Reading the interface of a small helical binder

The target was an EscG/YscG/SsaH family type III secretion system needle protein co-chaperone from Burkholderiaceae, and the starting design was a four-helix minibinder of 87 residues.

Target sequence: MTQIDRASRCLLIQAAFAAVNHRLKPQIEAMIVILPSLIDDERDRELCRAVLLYGLERNIEALSHIGERQDPEARAVRVLITGGHAGDVAHVANP

Starting binder sequence: MSREELLLLIGFLILKKIFGDDAEEIIEEDEEYKEFEGLIAKRIEKRKEELKEKYEDEDDEEAKAEKEAMALLASIKKIIKKEKKEQ

The predicted pose of the binder on its target:
Amino acid sequence: MTQIDRASRCLLIQAAFAAVNHRLKPQIEAMIVILPSLIDDERDRELCRAVLLYGLERNIEALSHIGERQDPEARAVRVLITGGHAGDVAHVANP
Amino acid sequence: MSREELLLLIGFLILKKIFGDDAEEIIEEDEEYKEFEGLIAKRIEKRKEELKEKYEDEDDEEAKAEKEAMALLASIKKIIKKEKKEQ
């Protein structure tokens, strides 16, 4: 596996998020495959994987990678994936 | 807030968490980040068509994905270098 320098890894993750925004599924799939080469920390890797899976419309799987994490980034990703519906549904169901 | 705007904010949060000060050096200005995203998207569309023809016969899906990512990386590095020199 080729080592990728830190600046290039950052740019690749930026490109991956742009691919999600533009719904470029083959590029999203490629980024998921190389994600371990881009991000060393497993928890950070799971955050990015969840966003990429969201871009592939695999939302249940995406949520499983962030679980019940309470850090701001994970909460934001959960909102992205659910559209606020999991939290909104809880509020609507019983205040 | 639109889905695209939410994605931009979340992407920024995640990049800052993972890359810290390096992310700020690369995407330090919000407008510069949006401009780079547009250039990246245009490059991805162009590369998608080129790579589709190039990788038709590849029989290892992991190898295809890795080659696509490395080609995208090279393209992005060129774009960023060219944009900085023109300023």
């Amino acid at each position: 596996m080729t080592q990728i320098d830190r600046a290039s890894r950052c740019l690749l993750i930026q490109a991956a998020f742009a691919a999600v925004n533009h719904r470029l599924k083959p590029q999203i799939e490629a980024m998921i495959v190389i994600l371990p080469s881009l991000i060393d920390d497993e928890r950070d890797r799971e955050l990015c994987r969840a966003v990429l899976l969201y871009g592939l419309e695999r939302n249940i799987e995406a949520l499983s990678h962030i679980g019940e994490r309470q850090d701001p980034e994970a909460r934001a990703v959960r909102v992205l994936i659910t559209g606020g519906h999991a939290g909104d549904v809880a509020h609507v169901a019983n205040p | 807030m639109s889905r695209e705007e939410l994605l931009l904010l979340i992407g920024f949060l995640i990049l800052k968490k993972i890359f810290g000060d390096d992310a700020e050096e690369i995407i330090e200005e919000d407008e510069e980040y949006k401009e780079f995203e547009g250039l990246i998207a245009k490059r991805i569309e162009k590369r998608k068509e080129e790579l589709k023809e190039k990788y038709e016969d590849e029989d290892d899906e992991e190898a295809k994905a890795e080659k696509e990512a490395m080609a995208l990386l090279a393209s992005i590095k060129k774009i960023i270098k060219k944009e900085k020199k023109e300023q």

The binder's first helix laid L6, L7, I10, I14, L15, I18 and F19 against a largely hydrophobic surface that included the target's I13, F17, V20 and L80. Binder K17 and D22 formed salt bridges with target D44 and R6, respectively. The third and fourth helices covered more of the target, including its L11, L12 and A15. Nothing here was made or tested, so all structures and binding effects are predictions.

Step 1 mutated I to L at binder position 26, where the isoleucine packed against target A7 and C10. The variant ranked about the same, and the starting design stayed. Leucine kept only C10, and the pose shifted. Two similar hydrophobic side chains seemed to serve equally well.

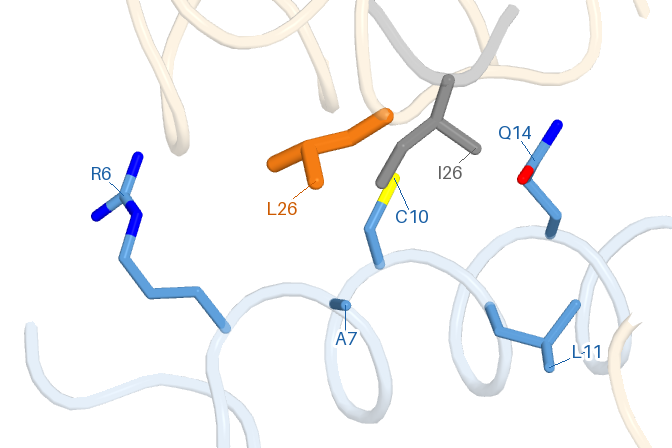
I26L beside target A7 and C10, with the old side chain in gray, the new one in orange and target residues in blue. The close-ups each come from a single predicted structure, whose polar contacts are dashed; some don't hold up in repeat predictions, and the text doesn't count them.

Step 2 combined E to F at position 4 with L to M at position 73. The glutamate had rested on target N21, and the leucine on target S8 and L12. This variant ranked lower and was dropped. The model could not place it reliably, leaving no contacts to interpret.

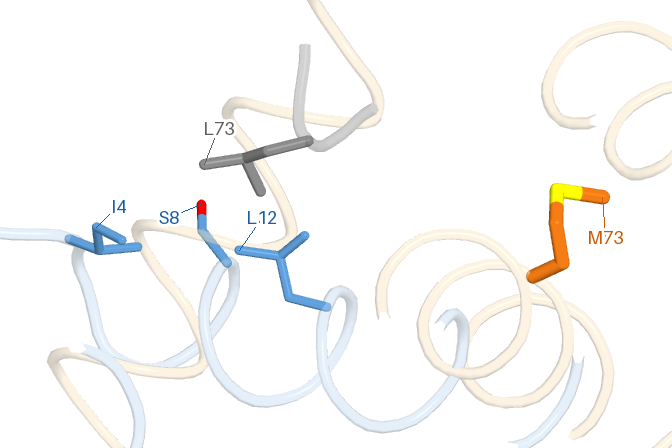
L73M near target I4, S8 and L12, with the variant laid onto the earlier design's pose.

Step 3 tried E to F at position 4 alone, again replacing the glutamate beside target N21. It was expected to make little difference and was not kept. Phenylalanine still packed on N21 in a shifted pose. This suggested that the trouble in step 2 came from the methionine or from the combination.

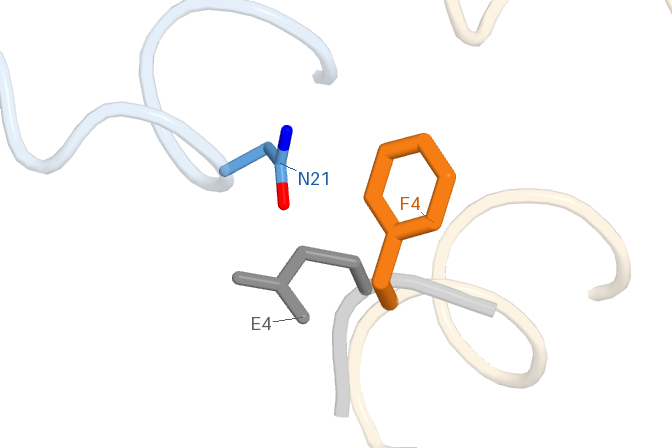
E4F beside target N21.

Step 4 paired D to E at position 22 with I to L at position 26. The aspartate had a salt bridge to target R6, and the isoleucine touched target A7 and C10. The ranking hardly moved, so the starting design remained. The pose shifted, but glutamate preserved the bridge and leucine held C10, so either acid apparently suited the arginine.

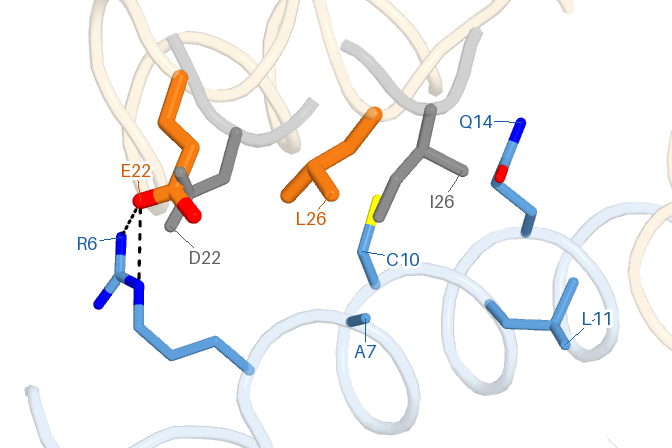
D22E and I26L near target R6, A7 and C10.

Step 5 changed I to G at position 79, a fourth-helix site with no steady target contact. By the model, this variant was far more likely to bind, and it became the best design so far. Glycine only grazed target L24 and Q27, but the binder settled differently, with its L7 and I10 now packing on target F17. Glycine usually destabilizes a helix, yet here removing a branched side chain may have made room for a better overall fit.

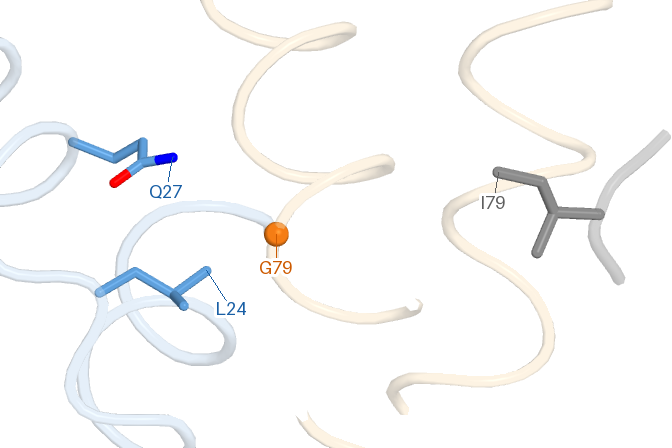
I79G near target L24 and Q27, with the old binder laid onto the new pose.

Step 6, built on the G79 design, changed K to L at position 67, where the lysine made no lasting contact with the target. The mutation was expected to hurt badly and was discarded. Leucine made no steady contact either, although elsewhere binder L7 lost target F17. Local contacts did not explain the size of the drop.

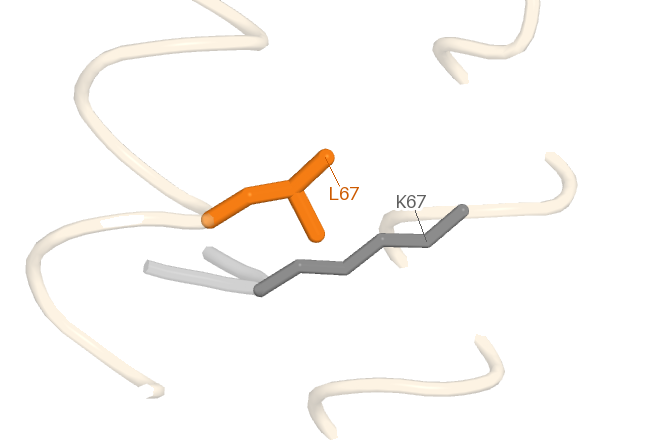
K67L, with no target residue close enough to be drawn.

Step 7 made I to D at position 18 and E to F at position 66. The isoleucine packed on target I39 and D44. In the current pose, the glutamate packed on target I4 and D5 and hydrogen bonded to S8 and the D5 backbone. The pair ranked far lower and was rejected. Aspartate gained a backbone hydrogen bond to target R6, but lost I39 and brought negative charge near target D41 and D44, while phenylalanine only brushed its neighbors. Charge repulsion and the lost hydrogen bonds could both have contributed.

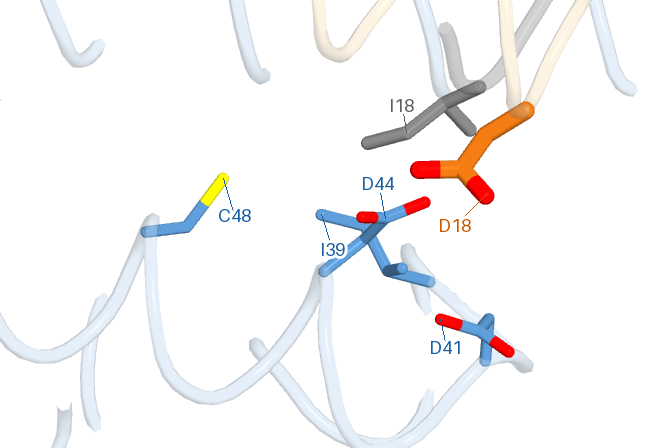
I18D among target I39, D41, D44 and C48.

Step 8 introduced F to L at position 12, which had no steady target contact, and E to K at position 83, which lay against target H22. The variant ranked higher, and both mutations entered the best design so far. Binder L12 stayed out of the interface, while K83 touched target L24 as well as H22. Lysine's longer hydrocarbon stem may have added packing, but the two mutations' effects could not be separated.

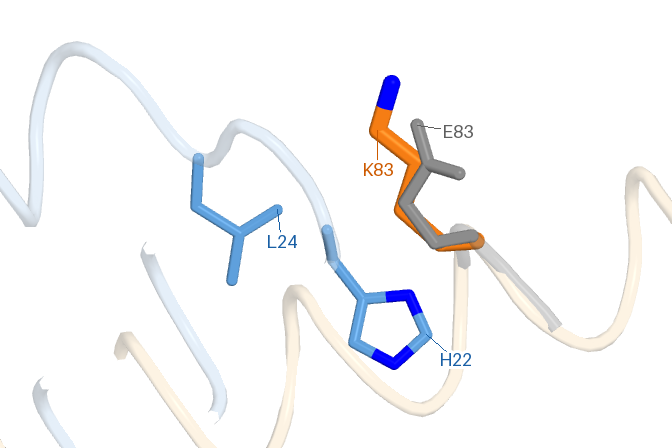
E83K beside target H22 and L24.

Step 9 changed L to V at position 15 and L to F at position 73. The first leucine touched target I13 and Q14, and the second now touched target L11 and L12. The result was much less likely to bind, by the model, and was set aside. Valine no longer reached Q14, while phenylalanine kept both neighbors and added S8. The shorter side chain, the bulkier one or both may have disturbed a close fit.

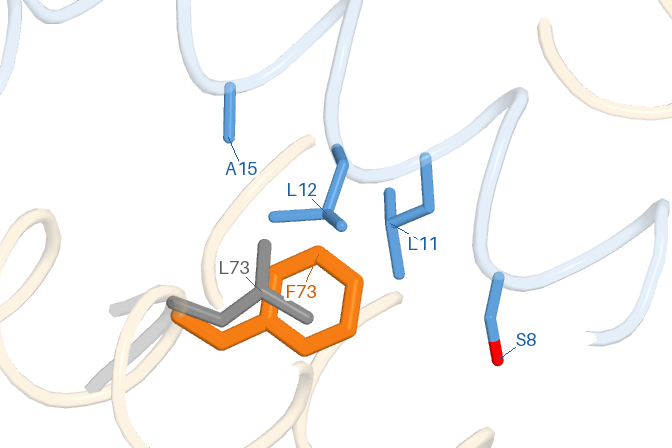
L73F near target S8, L11, L12 and A15.

Step 10 joined D to E at position 22, the partner of target R6, with L to Q at position 72, which packed among target L12, Q27, A30 and M31. Together they were expected to hurt and were not retained. The salt bridge survived, but glutamine made only glancing contacts. Since E22 had been tolerated in step 4, though in another pose, the polar amide in a mostly hydrophobic patch was the likelier cause.

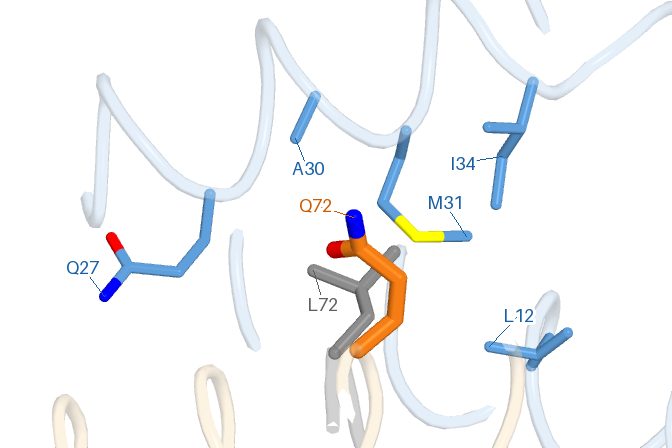
L72Q near target L12, Q27, A30, M31 and I34.

Step 11 mutated Y to T at position 33. The tyrosine had touched target Q14 at the start but no longer had a steady partner. The ranking was essentially unchanged, and tyrosine stayed. Threonine also lay clear of the target, which probably explained the indifference.

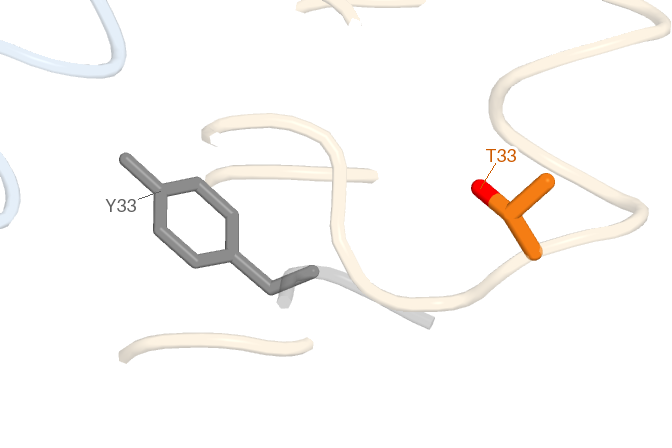
Y33T, with the old binder laid onto the new pose and no target residue close enough to be drawn.

Step 12 changed S to Q at position 75, where the serine hydrogen bonded to target Q27. By the model, binding was about as likely as before, and serine was kept. Glutamine scarcely reached Q27, so that hydrogen bonding appeared dispensable.

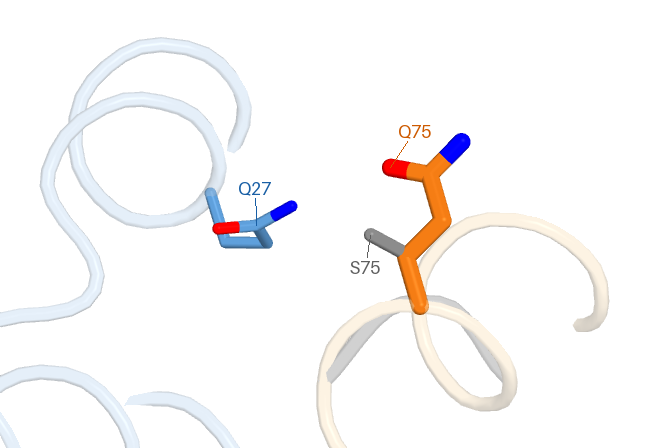
S75Q beside target Q27.

Step 13 changed I to Y at position 40, where the isoleucine sat on target Q14 and A15. The variant ranked much lower and went no further. Tyrosine kept A15 but traded Q14 for L11, and binder F36 and L7 lost their contacts with target Q14 and F17, respectively. The large ring probably fitted poorly where a compact side chain had sat.

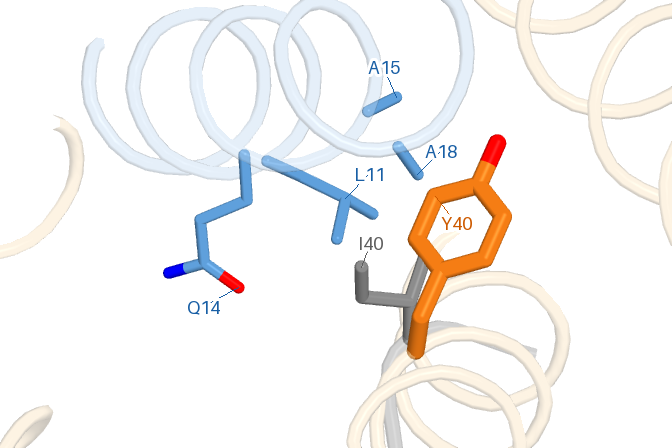
I40Y near target L11, Q14, A15 and A18.

Step 14 combined L to A at position 6, which packed on target V79 and L80, with Y to R at position 55, which just brushed target D5. The design was less likely to bind, by the model, and was dropped. Alanine touched target A86 instead, and arginine found no steady partner. Lost hydrophobic packing was a plausible cause, though neither mutation was tried alone.

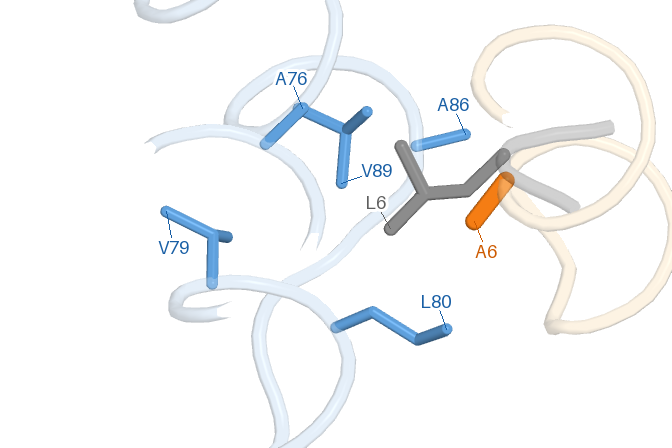
L6A near target V79, L80 and A86.

Step 15 changed E to Y at position 66, replacing the glutamate that packed on target I4 and D5 and hydrogen bonded to S8 and the D5 backbone. This was expected to hurt greatly, and glutamate stayed. Tyrosine removed the like-charge pairing with D5 and even added a hydrogen bond to it, but lost the bond to S8, as phenylalanine had in step 7. Binder L7 and I10 also left target F17. The S8 bond, or simply a slimmer side chain, may have mattered more than relieving the repulsion.

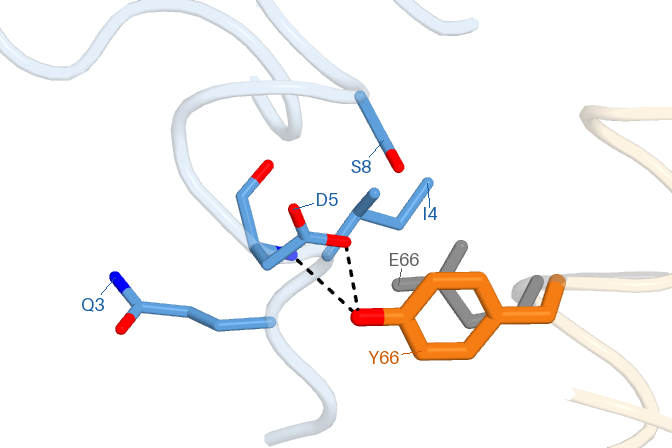
E66Y near target I4, D5 and S8.

Step 16 tried E to Q at position 4, where the glutamate now barely met target N21. The variant ranked about level and was not adopted. Glutamine packed on N21 and hydrogen bonded to it, but a bond at the interface's edge may have gained little over bonding to water.

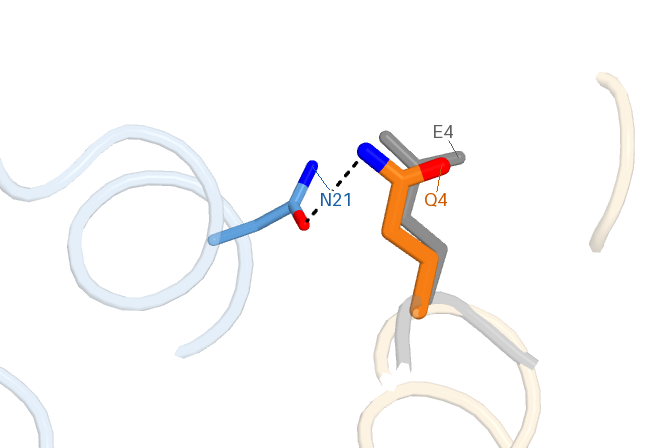
E4Q beside target N21.

The best design overall carried F12L, I79G and E83K. It ranked far higher than the start, and its interface was predicted with confidence.

Final binder sequence: MSREELLLLIGLLILKKIFGDDAEEIIEEDEEYKEFEGLIAKRIEKRKEELKEKYEDEDDEEAKAEKEAMALLASIKKGIKKKKKEQ

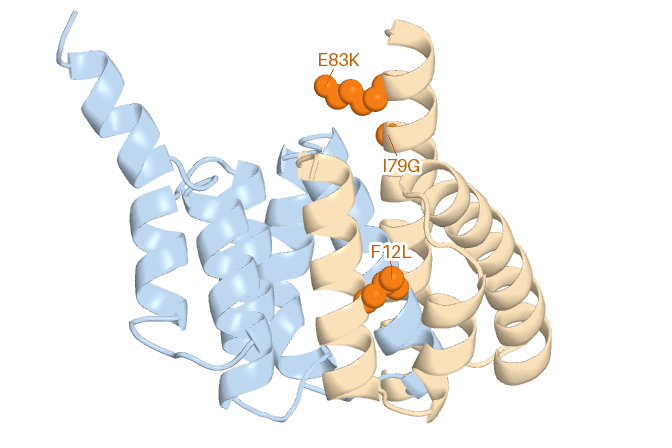
The final complex, with the target in pale blue, the binder in pale orange and side chains that differ from the start as orange spheres.

The predictions favored a hydrophobic first helix, with binder L7, I10 and I14 around target F17, L6 against target V79 and L80, and L15, I18 and F19 covering target I13 and I39. Every variant that lost the contact between binder L7 and target F17 ranked lower. They also favored compact aliphatic residues at binder positions 40, 72 and 73, facing target A15, M31, L11 and L12, although only position 40 was changed alone. Glycine at binder position 79 gave the largest predicted gain, and K83 with L12 added to it.

Among polar contacts, the favored design had binder E66 bonded to target S8, an acid at position 22 for target R6, K17 for target D44, and R47 and K54 for target D5. Binder positions 4, 26, 33 and 75 tolerated the substitutions tried. The predictions argued against aromatic rings at binder positions 40 and 66 and against replacing K67 with leucine. Less certainly, because the mutations came in pairs, they disfavored an acid at position 18, a polar residue at 72, shorter side chains at 6 and 15, and methionine or phenylalanine at 73.